Designing a nanobody against the molybdopterin synthase sulfur carrier subunit

The surface this nanobody covers is made of several strands and neighbouring loops of its target, the molybdopterin synthase sulfur carrier subunit from seed plants. It is largely polar, with positive and negative side chains close together. Every structure here is computed, and every change in binding is a model's prediction, not an experimental observation.

Target sequence: MDKEVITKIESDDTSSVEIKVLLFARARELAGVPDLTLKMPSGSTTQKCMDELVLKFPSLEEVRCCVVLALNEEYTTDSAIVQHRDELAIIPPISGG

Starting nanobody: QVQLVESGGGLVQSGDSLRLSCTASGRTSDIVSTGWYRQAPGKRRELVADINNDGITNYADSVKGRFTISRDNTKDTVYLQMNSLKPEDTAVYYCNALLEIGPPDYWGKGTQVTVSS

This is the structural model for those sequences.
Amino acid sequence: MDKEVITKIESDDTSSVEIKVLLFARARELAGVPDLTLKMPSGSTTQKCMDELVLKFPSLEEVRCCVVLALNEEYTTDSAIVQHRDELAIIPPISGG
Amino acid sequence: QVQLVESGGGLVQSGDSLRLSCTASGRTSDIVSTGWYRQAPGKRRELVADINNDGITNYADSVKGRFTISRDNTKDTVYLQMNSLKPEDTAVYYCNALLEIGPPDYWGKGTQVTVSS
Repeated sequence: MDKEVITKIESDDTSSVEIKVLLFARARELAGVPDLTLKMPSGSTTQKCMDELVLKFPSLEEVRCCVVLALNEEYTTDSAIVQHRDELAIIPPISGG
Repeated sequence: QVQLVESGGGLVQSGDSLRLSCTASGRTSDIVSTGWYRQAPGKRRELVADINNDGITNYADSVKGRFTISRDNTKDTVYLQMNSLKPEDTAVYYCNALLEIGPPDYWGKGTQVTVSS
């Protein structure tokens, strides 16, 4: 049994990224969780992340057209590239307003 | 819930090595990645290195070739071996755990690393 103390030193393991998705308001209700970690190919856009979320939680289709996206607490578009350990917020409109 | 405890920080000379340890406790089976961030005064906290459940590692460009992250699954402990330390590595180093489901706020309290010239 080899110990994990001797692990890879390679700098070339950026083929995928892990991001934290934060789900707010109706999106949280529809998905049933407040957040999740999403593994995506390196170079994925926020749009691709939303596509993957809808595959995992088909009910999110209800709000897909209307959500505002934020990366690391800054509003963004559907074409931004996500980076490893980014936090992507899915913010649907507030229905009580 | 997960608790993270760092150790191994200190004051060293330029060119020296240090090894940081981060031991996780609580519901550690939900952890998908563990990593090290650092924050120098007046700067934003930045990812230094992390390692996921598959053993895949990521490193900041500024530390590649000098720092090595590793994991001991039998102790829920992640290590950061820091070689060839430079004054610009001076920072508080924080351990972080990324869970499959759960807020991204699982942080240790930090350990100071100071590298004098």

Residues are numbered sequentially along each chain, not by an antibody scheme. At the start, the nanobody's Tyr37, Asp50, Asn58 and Asn96 gather around a target loop carrying His84 and Arg85, while its CDR3 loop runs along the target's Lys20, Asp35 and Thr37. Each mutant is made from the best design so far, called the baseline, and is compared with it.

What happens when CDR3 takes E100S and I101K together?

Result: Computed binding goes down sharply, and the baseline stays. The binder's Glu100 shares a backbone hydrogen bond with the target's Thr37, and Ile101 rests against the target's Val33. The mutant cannot be placed reliably. Trading a hydrophobic contact for a charge may contribute, but the two substitutions cannot be separated.

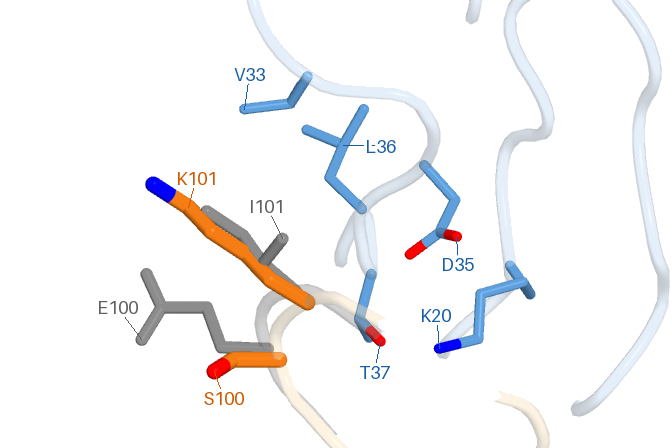
E100S and I101K near the target's Val33, Asp35 and Thr37, with old side chains gray, new ones orange and target residues blue. Only one of the repeated predictions is pictured each time, with dashes for its possible hydrogen bonds; the text counts only contacts that most of the models share.

What does D54E do in CDR2?

Result: It is predicted to be neutral and is not kept. Aspartate and glutamate both form a salt bridge with the target's Lys39, whose long, flexible side chain can probably accommodate either length.

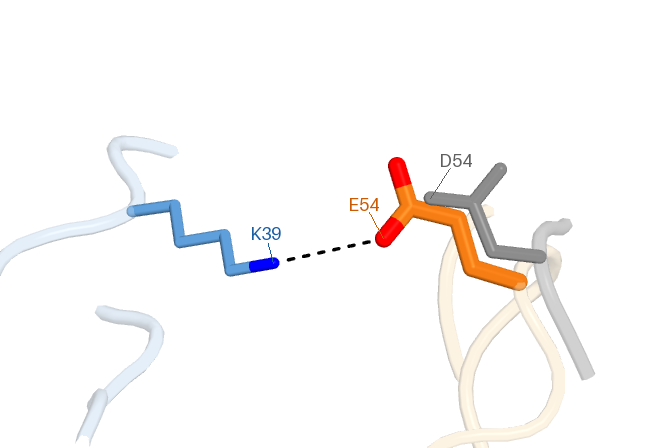
D54E beside the target's Lys39.

How does G102H in CDR3 fare?

Result: The mutant comes out far behind in the prediction. The backbone of the binder's Gly102 hydrogen-bonds to the target's Lys20 and Asp35, whereas histidine leaves the binding arrangement uncertain. Glycine needs little room and permits unusual backbone angles, and the loop may depend on either property.

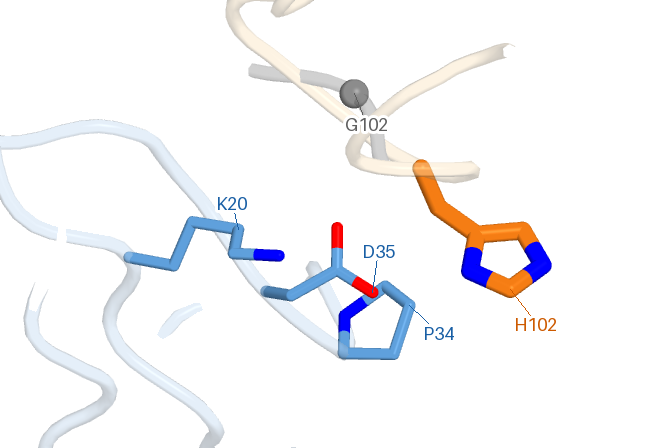
G102H with the target's Lys20, Pro34 and Asp35.

What follows from N58Y in CDR2 with E100R in CDR3?

Result: The modelled interaction gets stronger, and this mutant becomes the baseline. The binder's Asn58 touches and hydrogen-bonds to the target's His84. Tyr58 stays against His84 but reaches the backbone of the target's Ser16 for its hydrogen bond. Arg100 keeps the backbone bond to Thr37.

The nanobody also shifts. Its Ser33 switches from the target's Glu18 to Arg85, and Asn96 adds a backbone bond to Arg85, while Asn52 loses its bond to Glu18 and Ile56 leaves the target's Asp13. Tyrosine's reach is a plausible source of the gain, though this pair does not isolate it.

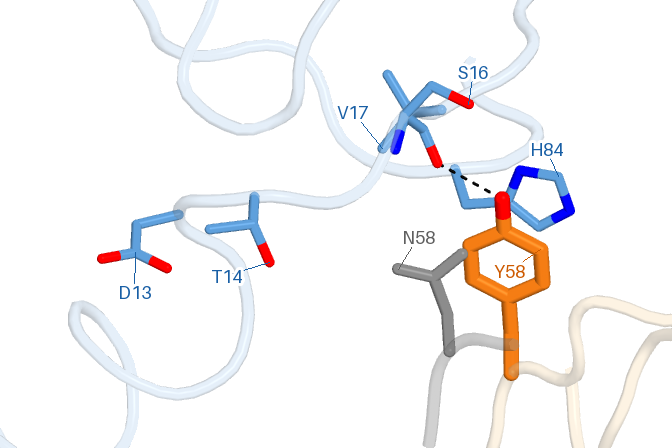
N58Y with the target's Asp13, Ser16, Val17 and His84.

How does the nanobody respond to S33Y in CDR1 plus L99Q in CDR3?

Result: The pair is predicted to be strongly deleterious and is dropped. The binder's Ser33 bonds to the target's Arg85 through both side chain and backbone, and the Leu99 backbone bonds to Lys20 and Thr37. No dependable complex emerges for the mutant. A large ring may not fit where serine does, although the glutamine could also be responsible.

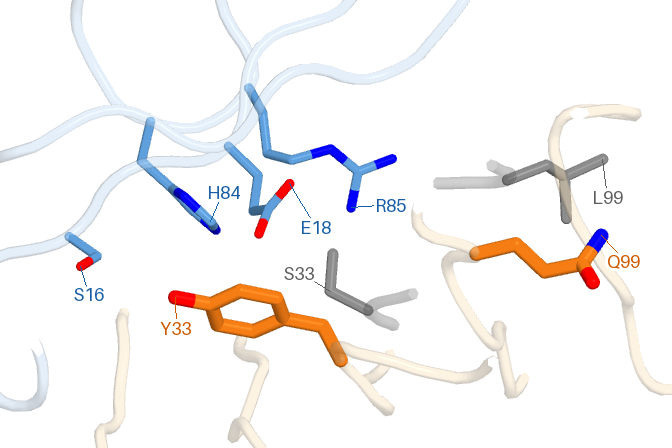
S33Y and L99Q, with the target's Glu18, His84 and Arg85.

What about D50H in CDR2 with P103V in CDR3?

Result: Computed binding falls steeply, and the mutant's position on the target is unresolved. In the baseline, Asp50 nestles against the target's His84 and Arg85, with a hydrogen bond to the first and a salt bridge to the second. Pro103 only grazes the target's Asp35. Losing the negative charge is the likelier cause, but removing proline could also loosen CDR3.

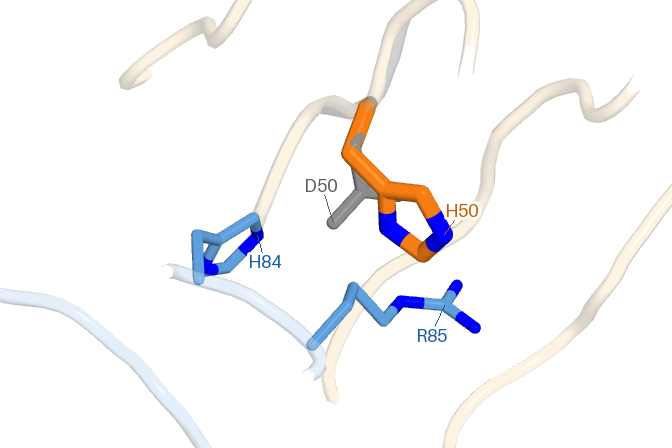
D50H near the target's His84 and Arg85, with the mutant laid onto the baseline pose.

What do tryptophans in CDR1 and CDR3, S33W and I101W, bring?

Result: The modelled interaction gets much weaker, with no trustworthy placement. The binder's Ser33 bonds to the target's Arg85, while Ile101 now only brushes Lys20, Asp35 and Leu36. This again suggests limited room at position 33, though the accompanying substitution prevents a firm conclusion.

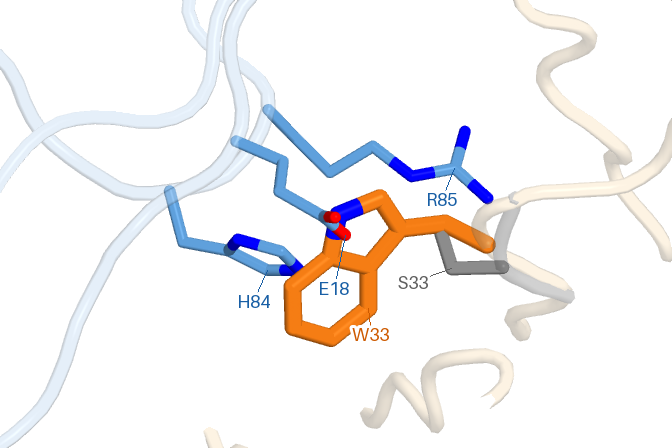
S33W near the target's Glu18, His84 and Arg85, with the mutant laid onto the baseline pose.

What is the effect of Y58V alone in CDR2?

Result: It comes out behind in the prediction, so tyrosine stays. Valine still touches the target's His84 but, being short and nonpolar, loses the hydrogen bond to the Ser16 backbone. This single substitution shows that the prediction prefers tyrosine, probably for its reach and hydroxyl group.

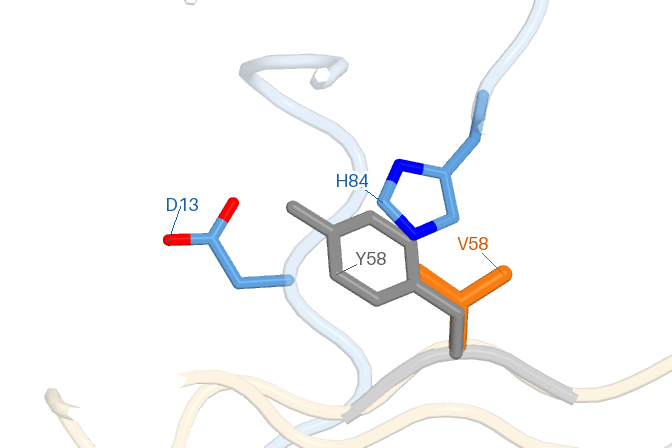
Y58V with the target's Asp13 and His84, with the baseline binder laid onto the new pose.

How does Y58F combine with L99R?

Result: Computed binding goes down, and neither substitution is kept. Phe58 retains the ring contact with the target's His84 but has no hydroxyl for Ser16. Arg99 preserves the backbone bonds to Lys20 and Thr37, and a shift brings the binder's Val32 against Thr37. The missing hydroxyl is a reasonable explanation, though the arginine may contribute.

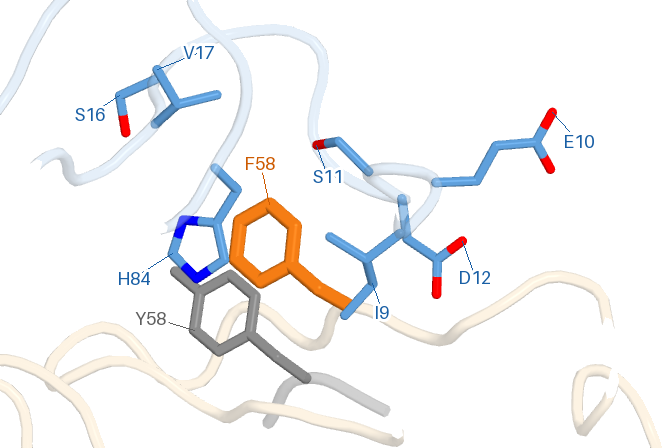
Y58F with the target's Ile9, Ser11, Ser16 and His84.

What happens with Y58L and, in CDR3, N96Y?

Result: The combination is predicted to be highly deleterious, and its docking is uncertain. Leucine cannot reproduce the hydrogen bond from the binder's Tyr58 to the target's Ser16. Meanwhile a bulky ring replaces Asn96, which bonds to Arg85 through backbone and side chain. Since valine at 58 costs less, crowding at 96 may account for the larger drop.

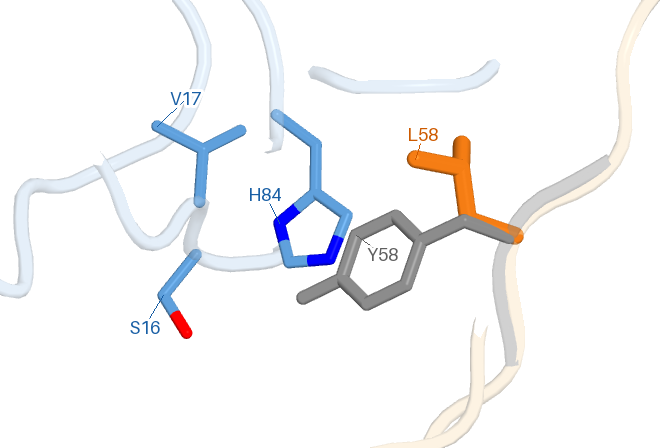
Y58L near the target's Ser16, Val17 and His84, with the mutant laid onto the baseline pose.

Where does Y58P with D105K in CDR3 leave the design?

Result: The modelled interaction gets weaker, and the baseline holds. Pro58 keeps contact with the target's His84 but loses the bond to Ser16, as valine and phenylalanine do. Neither aspartate nor lysine at binder position 105 touches the target consistently, so the contacts point toward position 58.

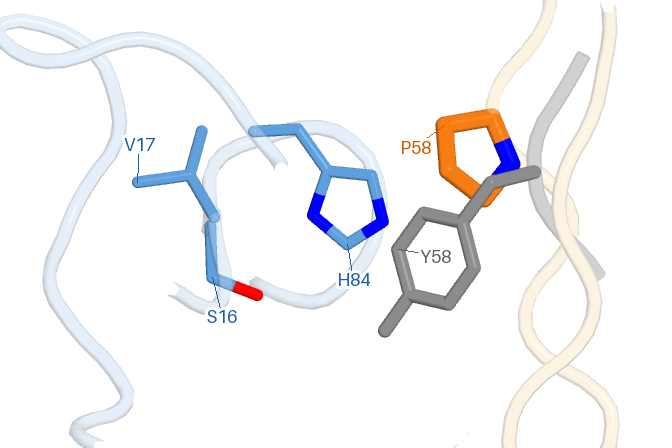
Y58P with the target's Ser16, Val17 and His84.

How do D50E and L99D perform together?

Result: They come out far behind in the prediction, without a well-defined complex. Glutamate keeps the charge of the binder's Asp50, but its extra length may spoil the fit against the target's His84 and Arg85. Alternatively, aspartate at 99 may disturb the backbone that bonds to Lys20 and Thr37.

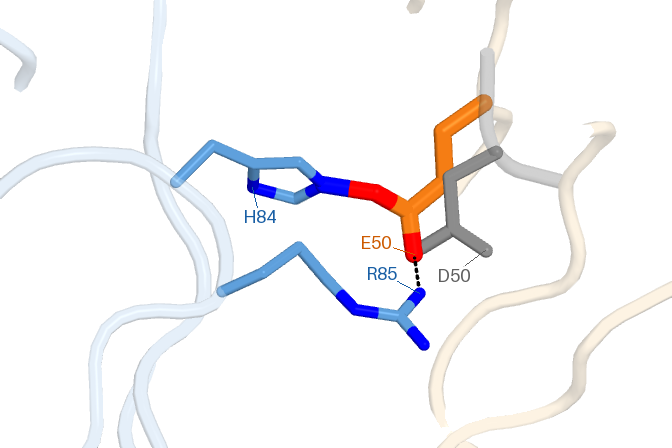
D50E with the target's His84 and Arg85.

What comes of D50Y paired with L98H in CDR3?

Result: Computed binding drops a long way, and the model finds no convincing arrangement. Tyr50 cannot form aspartate's salt bridge with the target's Arg85. Histidine puts a polar ring in place of Leu98, which lies among the target's Glu18, Lys20, Thr37 and Arg85, where it can cover the nonpolar parts of their side chains. Either loss could be enough.

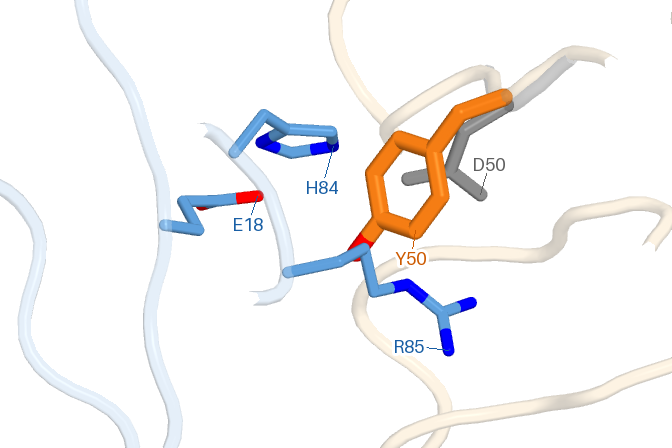
D50Y near the target's Glu18, His84 and Arg85, with the mutant laid onto the baseline pose.

What does Y59W do in CDR2?

Result: It is predicted to be beneficial and joins the baseline. The binder's Tyr59 has no lasting contact with the target. Trp59 lies along the target's Glu10, Ser11 and Asp12 and forms a backbone-to-backbone hydrogen bond with Glu10. The binder's Leu47 also meets Ile9, Ile56 returns to Asp13, and the Thr57 backbone bonds to Ser11. The broader ring seems to settle this target strand against CDR2, extending the interface.

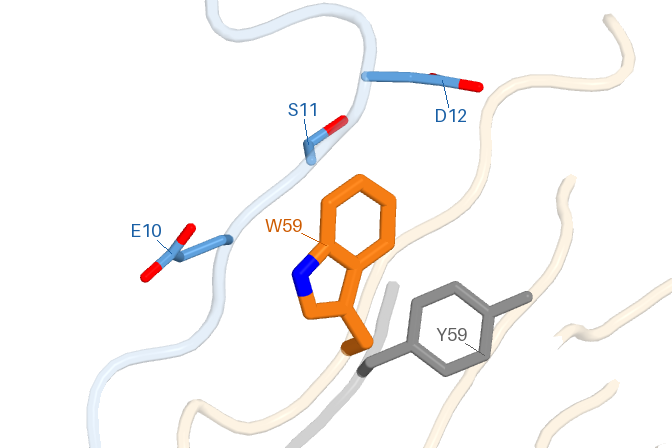
Y59W with the target's Glu10, Ser11 and Asp12.

How does D54E behave on this baseline?

Result: Computed binding is essentially unchanged, so aspartate stays. Either acid again forms the salt bridge with the target's Lys39, and the extra length offers no evident advantage.

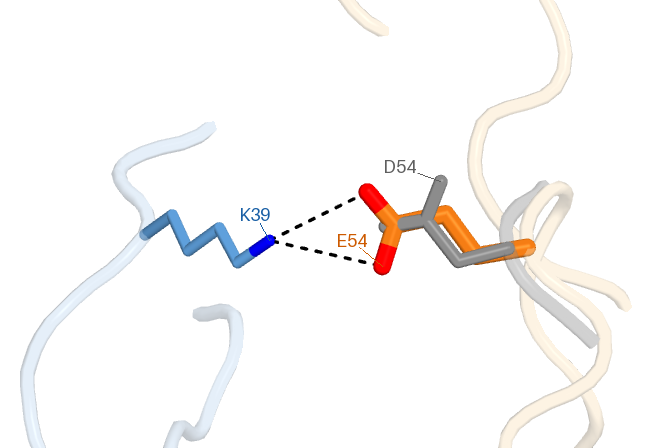
D54E next to the target's Lys39.

What is the effect of T34I in CDR1 with R100E in CDR3?

Result: The mutant comes out ahead in the prediction, and both substitutions are carried forward. The binder's Ile34, like the threonine, makes only marginal contact with the target's Arg85. Glu100, the starting residue restored, keeps the backbone bond to Thr37. Elsewhere, Asp54 loses its salt bridge to Lys39. These contacts do not explain the gain, and neither substitution can be credited alone.

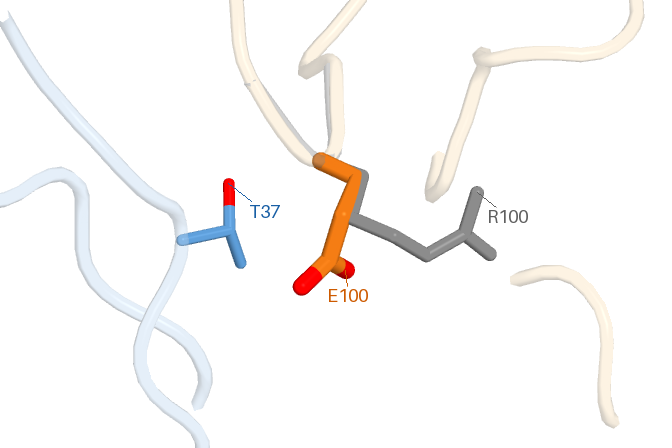
R100E beside the target's Thr37.

What happens when Y58R accompanies P104F in CDR3?

Result: The modelled interaction weakens greatly, and the mutant cannot be positioned with confidence. The binder's Tyr58 now fits against the target's Ile9, Ser11 and His84 while bonding to Ser16, and Pro104 sits against Lys20, Leu22 and Glu87. Flexible, charged arginine and bulky phenylalanine could each disrupt a close fit.

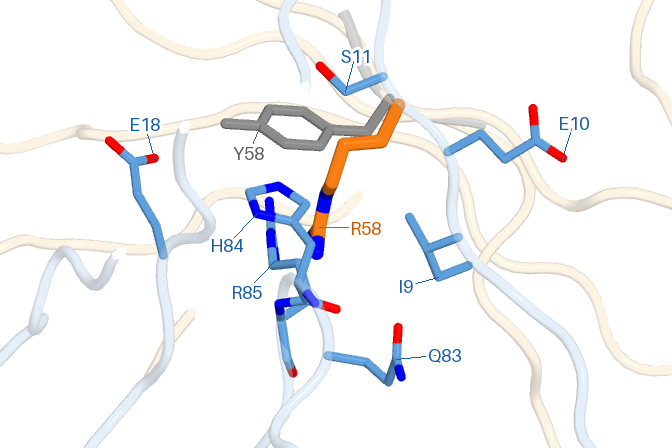
Y58R near the target's Ile9, Ser11, His84 and Arg85, with the mutant laid onto the baseline pose.

How does N52H in CDR2 fare alongside G102Y?

Result: This pair is predicted to be severely deleterious, leaving no reliable binding mode. The binder's Asn52 has only slight contact with the target's Glu18, whereas the Gly102 backbone bonds to Lys20 and Asp35. Histidine alone at 102 gives a similar outcome, making the loss of glycine the likelier cause.

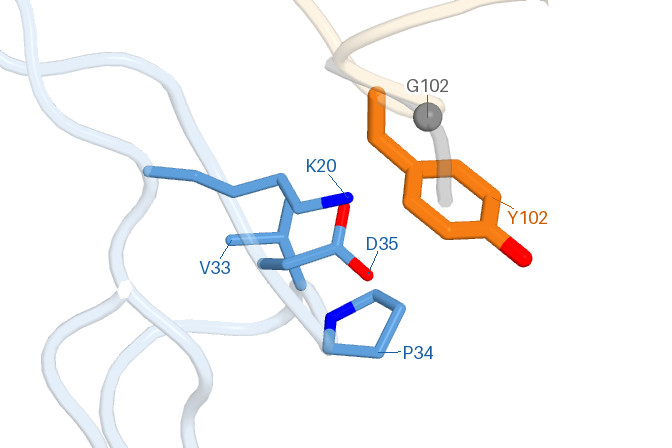
G102Y with the target's Lys20, Val33, Pro34 and Asp35.

What does N96E do in CDR3?

Result: Computed binding goes down sharply, and asparagine stays. In place of Asn96's hydrogen bonds to the target's Arg85, Glu96 forms salt bridges with Arg85 and Lys3. The binder's Arg44 and Arg45 meet the target's Glu4 and Met1, and Asn52 bonds to Glu18. However, Ser33 loses its backbone bond to Arg85, and Pro104 leaves Leu22 and Glu87. The new charge pairs apparently do not make up for the disturbed fit.

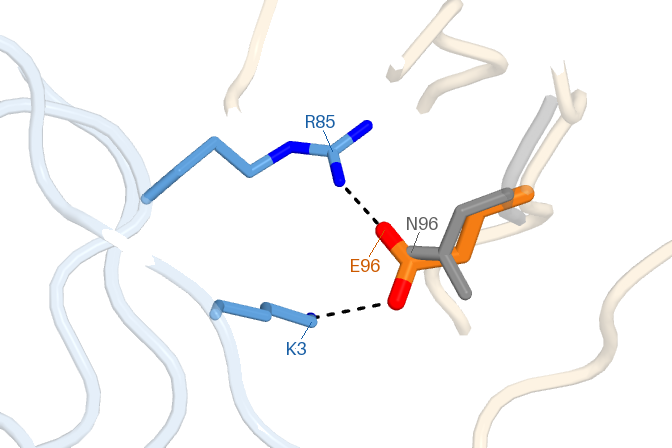
N96E with the target's Lys3 and Arg85.

The best design overall carries T34I, N58Y and Y59W. It is predicted to bind far more strongly than the starting nanobody, and its interface is modelled with confidence.

Final nanobody: QVQLVESGGGLVQSGDSLRLSCTASGRTSDIVSIGWYRQAPGKRRELVADINNDGITYWADSVKGRFTISRDNTKDTVYLQMNSLKPEDTAVYYCNALLEIGPPDYWGKGTQVTVSS

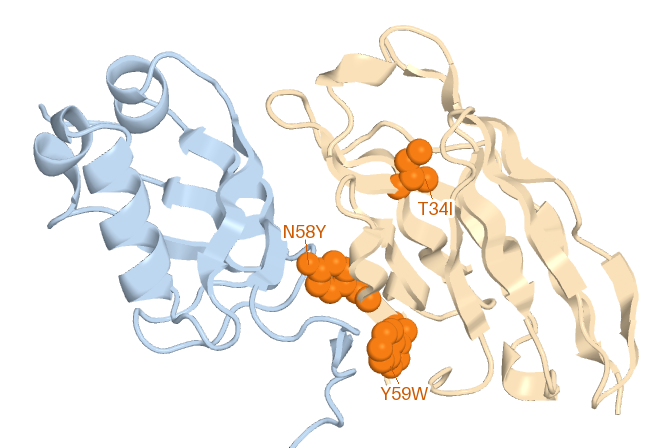
The whole final complex, with the target pale blue, the binder pale orange and side chains that differ from the start as orange spheres.

So what does this target want from a binder? Around its His84 and Arg85, the predictions favor compact polar side chains: the binder's Ser33, Asp50 and Asn96, supported by Tyr37. Larger replacements all fare badly, although only position 96 is tested alone. There, even an acid that pairs with Arg85 is disfavored.

In CDR2, the predictions favor tyrosine at 58, with a ring against the target's His84 and a hydroxyl that reaches Ser16, and tryptophan at 59, lying along Glu10 to Asp12. Nearby, the binder's Leu47 covers the target's Ile9, and Thr57 bonds to Ser11 and Asp12. Framework residues add salt bridges, Arg44 to the target's Glu74 and Lys64 to Glu10.

In CDR3, the predictions favor preserving the loop's shape, since binder positions 99, 100 and 102 grip the target's Lys20, Asp35 and Thr37 through their backbones. That means keeping glycine at 102 and, on less direct evidence, the nonpolar Leu98 and Pro104. Position 100 accepts either charge, and position 54 either acid. The changes to avoid are added bulk beside the target's Arg85, a ring at binder position 102 and the loss of tyrosine at 58.